Nanobody variants against a bacterial ferredoxin family protein

The target was a ferredoxin family protein from bacteria: MKEWRGIPREEIDWCPTIDVEKCSGCRACVEFCPNDVLDFDEAAGKARVKNPFNCVVECRACAKLCPVDAIDFPDEKKFTSFIKEKLARKGEK

The starting nanobody, numbered sequentially rather than by an antibody scheme, was: QLQLVESGGGLVQAGGSMRLSCAASRNIIQYSVGWHRQAPGKQRELVAKIMYEHTKYADSVKGRFTISRDNTKNTVYLQMNSLKVEDTAVYYCAARPLKYSSDYWGQGTQVTVSS

Modelled complex:
Amino acid sequence: MKEWRGIPREEIDWCPTIDVEKCSGCRACVEFCPNDVLDFDEAAGKARVKNPFNCVVECRACAKLCPVDAIDFPDEKKFTSFIKEKLARKGEK
Amino acid sequence: QLQLVESGGGLVQAGGSMRLSCAASRNIIQYSVGWHRQAPGKQRELVAKIMYEHTKYADSVKGRFTISRDNTKNTVYLQMNSLKVEDTAVYYCAARPLKYSSDYWGQGTQVTVSS
């Protein structure tokens, strides 16, 4: 089982979200990501999330790359609070 | 505002099957959606979660329960097979936007497994 800071990776909802209305279909994010997180939906002509748990926790590179700002990631402050809660629960066993 | 409505609960004999539904008021593709349960006197626990096409299950239900999603109906299902008396609980549907805004919860549906 893969872990990040002692938390199973599958319990960490860190991955991109794609606004399909904004997405231009340029494929830049799909071609860039080395972790096979994204692929291209040929029927829709848009990028889509394929393997969300392959995303490196706290990576935002594809969002910075997107020329139309169609890609978002979890809010950093709320993500930090989520992780603190997870770590606190592990300590309460 | 997202609203979640659970249905499909009721009374079932041990060894039986039941399917719960969680109907969402809008598209939930970019949400992490899960089923939680709470038995009397116990803490609420995650039973199953779905995020995009990936699923996770509590150890106590692996091989017996299956979570699935129909995006055309904005609905998440929990198929429960080989039910045991210890599966008796109120089952809640919960959804968390992947952008980590507020969690949304349904009102719950009672599942009672008799022996």

However plausible they appear, the structures and binding effects described here were predicted, not measured.

Round 1 made the change S32N in CDR1 of the starting design, the initial reference. S32 formed a hydrogen bond with target D13. The change was predicted to weaken binding and was dropped. The variant could not be placed reliably on the target, so the cause remained unclear.

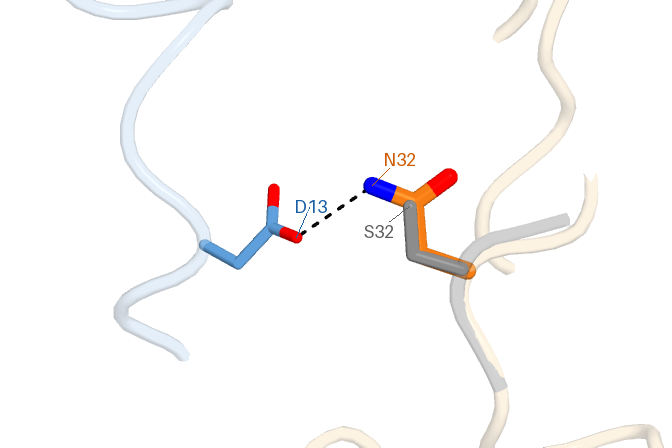
S32N beside target D13, with the old side chain in gray, the new one in orange and the target in blue. Only one of the repeated predictions is pictured each time, with dashes for its possible hydrogen bonds; only those that persist from model to model count as bonds in the text.

Round 2 tested Y52R in CDR2. Y52 lay against target C15, V49 and P52 and hydrogen-bonded to the backbone of target P16. Predicted affinity was lower than for the reference. No dependable complex emerged, but a flexible, charged arginine plausibly suited this largely nonpolar patch poorly.

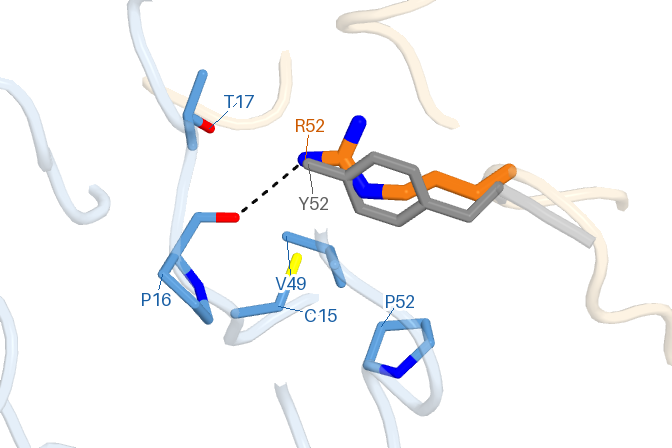
Y52R with target C15, P16, V49 and P52.

Round 3 replaced the same tyrosine, with its nonpolar contacts and backbone hydrogen bond, through Y52L. The variant underperformed in silico, and Y52 stayed. Its binding geometry was uncertain, but the result suggested that hydrophobicity alone could not stand in for the aromatic ring and its hydroxyl.

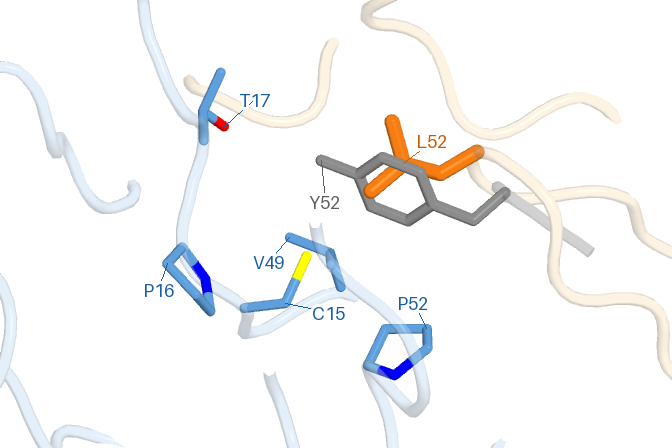
Y52L with target C15, P16, V49 and P52.

Round 4 combined Q30N in CDR1 with M51I in CDR2. Q30 touched target T17 and hydrogen-bonded to the backbone of target I18, while M51 contacted target D13, C15, P52 and F53. The pair was predicted to improve binding, and the variant became the reference. N30 kept the T17 contact without the hydrogen bond, I51 kept all of methionine's partners except C15, and binder K56 moved its salt bridge from target E11 to E10. The stiffer isoleucine may have fitted P52 and F53 well, but neither change was tested alone.

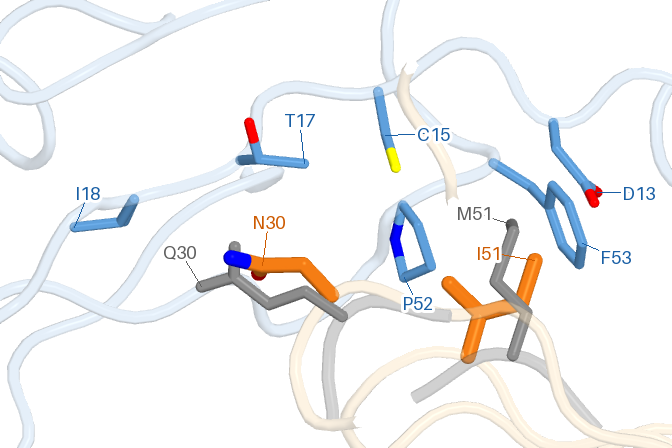
Q30N and M51I with target D13, C15, T17, I18, P52 and F53.

Round 5 introduced K99I in CDR3. K99 rested against target D72, formed a salt bridge with it and shared a backbone-to-backbone hydrogen bond with target D75. The variant was inferior by the score and was set aside. Although its contacts could not be assigned, loss of the charge pairing with D72 was a likely cause.

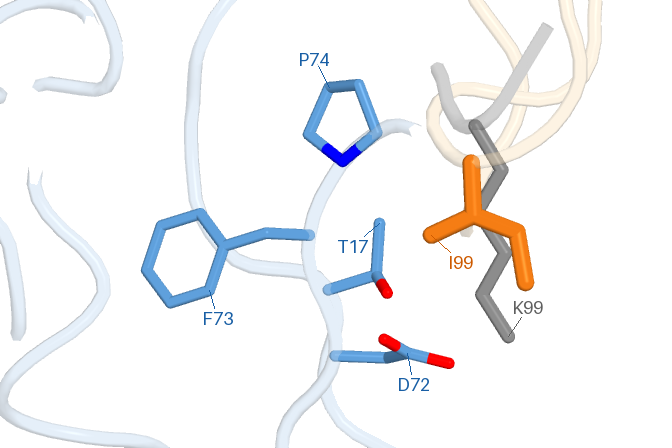
K99I with target T17, D72, F73 and P74.

Round 6 tried K99Y at the same lysine, the partner of target D72 and D75. Predicted affinity was far lower, and K99 was retained. The complex was poorly defined. Like isoleucine, tyrosine offered D72 no positive charge, and its bulky ring may have added a steric cost.

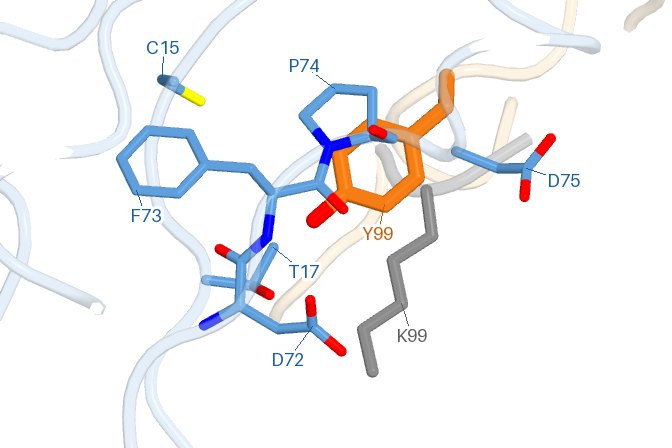
K99Y laid onto the reference pose, near target T17, D72, P74 and D75.

Round 7 made the change S101L in CDR3, where the small serine touched target F82. It was predicted to strengthen binding greatly and was carried forward. L101 reached both F79 and F82 on a target helix, probably giving these aromatic rings a nonpolar partner that serine could not provide. Elsewhere, binder H54 gained contact with target E10, while binder K56 lost its contact and salt bridge there and binder I51 parted from target D13.

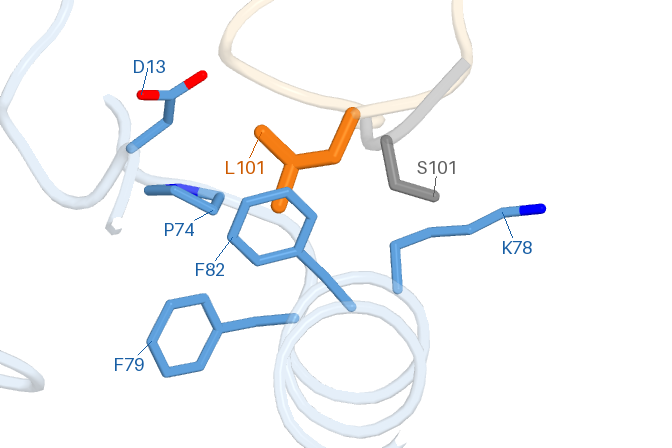
S101L with target P74, K78, F79 and F82.

Round 8 tested R96F in CDR3 of the new reference. R96 formed a salt bridge with target D13 and leaned on target F82. The change was predicted to impair binding severely and was rejected. F96 made no lasting contact with the target, and binder H54 lost its packing against target E10. Arginine apparently supplied both charge and reach, which the phenyl ring did not replace.

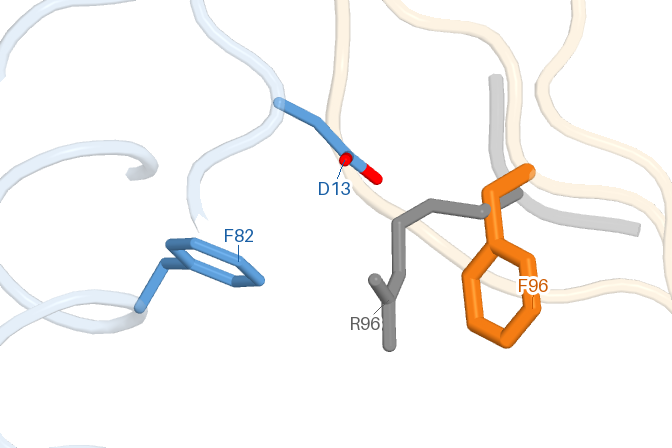
R96F with target D13 and F82.

Round 9 introduced L98E in CDR3, at a leucine that contacted target D13, C15 and T17. The variant underperformed in silico by a wide margin, so L98 stayed. No reliable arrangement was found, but a carboxylate here would probably sacrifice nonpolar contact and be repelled by D13.

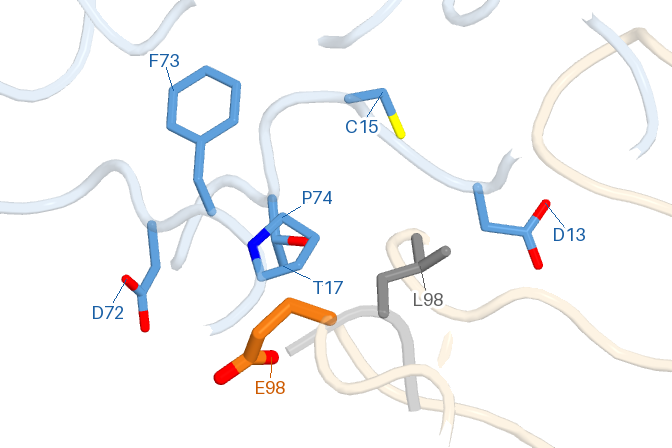
L98E with target D13, C15, T17 and D72.

Round 10 repeated K99Y, now with L101 present. K99 still paired with target D72 and bonded to the backbone of target D75. Predicted affinity was again far lower, and the change was discarded. The variant had no well-defined placement, but the added contact at position 101 evidently did not make the lysine dispensable.

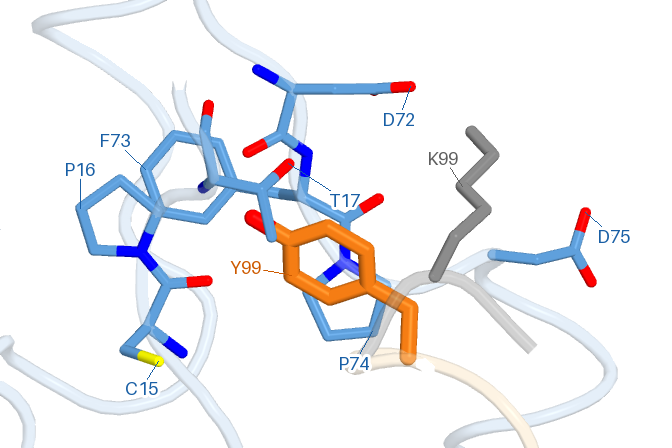
K99Y superimposed on the reference pose, near target T17, D72, F73 and D75.

Round 11 tested H54Y in CDR2. H54 hydrogen-bonded to target E10 and lay against target E10, P52 and F53. Predicted affinity was about the same, and the reference kept H54. Y54 preserved the hydrogen bond and the P52 and F53 contacts, although it no longer packed against E10 and binder Y52 lost touch with target C15. Either polar aromatic ring seemed able to fill this role.

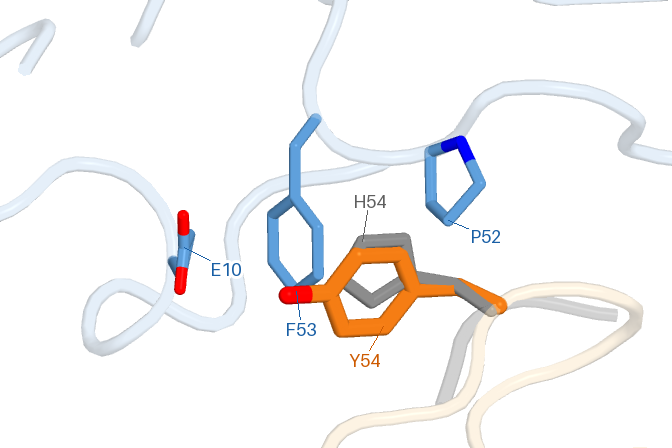
H54Y with target E10, P52 and F53.

Round 12 combined I51P with R96T. I51 touched target P52 and F53, and R96 engaged target D13 and F82. The variant was far inferior by the score and was not kept. Its binding mode was unresolved. Proline may have distorted the CDR2 backbone, and threonine could not form the D13 salt bridge, but the two effects could not be separated.

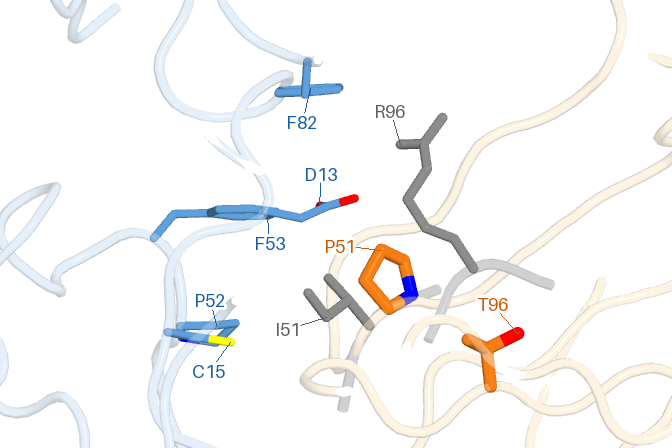
I51P and R96T with target D13, P52, F53 and F82.

Round 13 returned to S32N, in a reference where S32 only grazed target D13. The change was predicted to improve binding and joined the reference. N32 lay against D13 and hydrogen-bonded to it, while binder K49 lost its salt bridge to that aspartate. The longer side chain may have closed a gap absent from the starting design, where serine already made the bond. That would explain the opposite outcome in round 1.

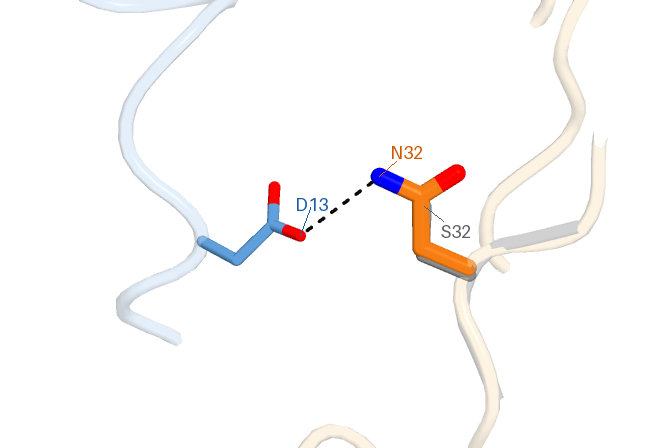
S32N with target D13.

Round 14 introduced K56I in CDR2, where K56 was once more forming a salt bridge with target E10. The variant performed about equally in silico and was not adopted. I56 contacted target E10 and F53, and binder Y52 lost contact with target P52. The new packing may have offset the lost interactions.

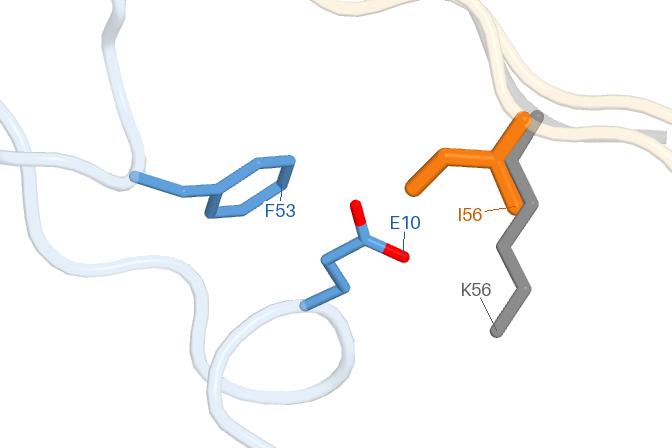
K56I with target E10 and F53.

Round 15 paired R96P with L101I. R96 held its salt bridge to target D13 and touched target F82, while L101 contacted target F79 and F82. Together the changes were predicted to weaken binding sharply, and both were dropped. No trustworthy complex was obtained. The missing salt bridge, a loop constrained by proline or the different branching of isoleucine could each have contributed.

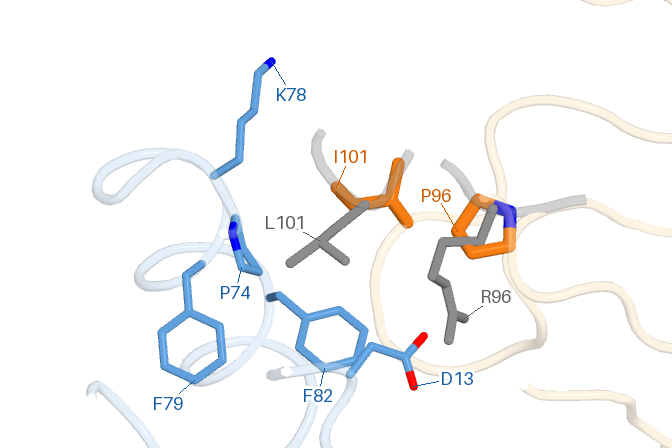
R96P and L101I laid onto the reference pose, near target D13, F79 and F82.

Round 16 tested Y100I in CDR3, at a tyrosine that made only glancing contact with target D75 and K78. Predicted affinity was essentially unchanged, and Y100 remained. I100 settled against K78, but the position appeared to contribute little with either side chain.

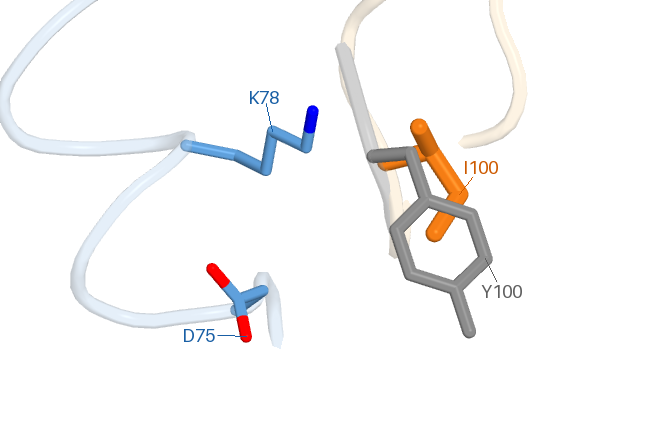
Y100I with target D75 and K78.

Round 17 made the change L101V at the leucine spanning target F79 and F82. The variant was far inferior by the score and was rejected. V101 touched only F82, as serine had, suggesting that a nonpolar side chain here also needed the length to reach F79.

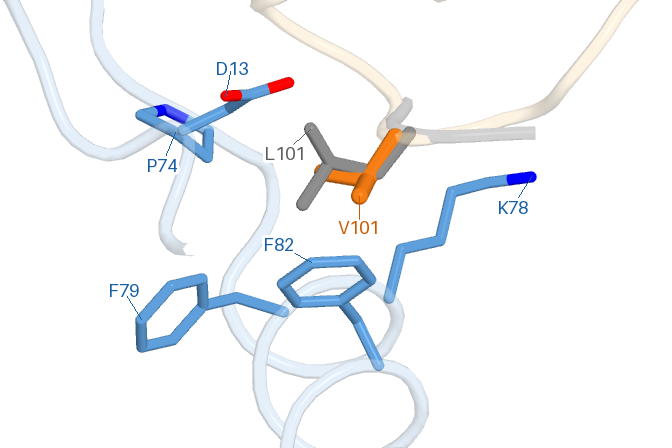
L101V with target P74, K78, F79 and F82.

The best design carried Q30N, S32N, M51I and S101L. It far outperformed the starting design in silico, and its interface was modelled with confidence. Its sequence was: QLQLVESGGGLVQAGGSMRLSCAASRNIINYNVGWHRQAPGKQRELVAKIIYEHTKYADSVKGRFTISRDNTKNTVYLQMNSLKVEDTAVYYCAARPLKYLSDYWGQGTQVTVSS

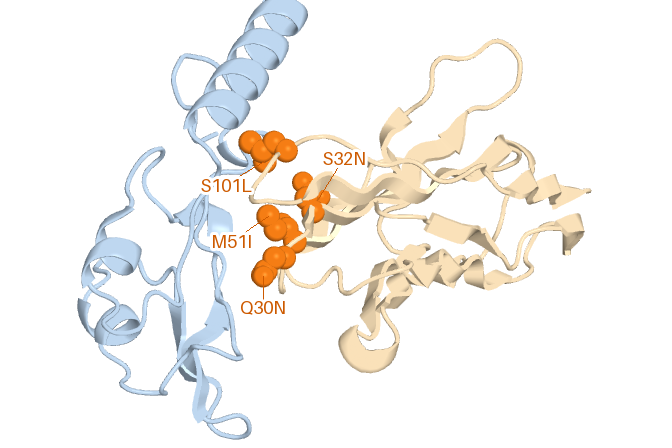
The whole final complex, with the target in pale blue, the binder in pale orange and the side chains that differ from the start as orange spheres.

Overall, the predictions favored a binder that met the target's acidic loop residues with positive charges and covered its nonpolar patches with well-fitted side chains. In CDR3, this meant arginine at 96 for target D13 and F82, lysine at 99 for target D72, leucine at 98 against target D13, C15 and T17, and leucine at 101 across target F79 and F82. In CDR2, they favored tyrosine at 52 for target V49, P52 and the P16 backbone, with a polar aromatic ring at 54 beside target P52 and F53. Binder N30 and I51 were supported only as a pair, and N32, bonded to target D13, was favored only once the other retained changes were present. Binder positions 54, 56 and 100 tolerated the replacements tried. The predictions disfavored removing the positive charge at 96 or 99, placing an acid at 98, exchanging the tyrosine at 52 for arginine or leucine, and shortening the side chain at 101, as well as both paired changes that introduced proline.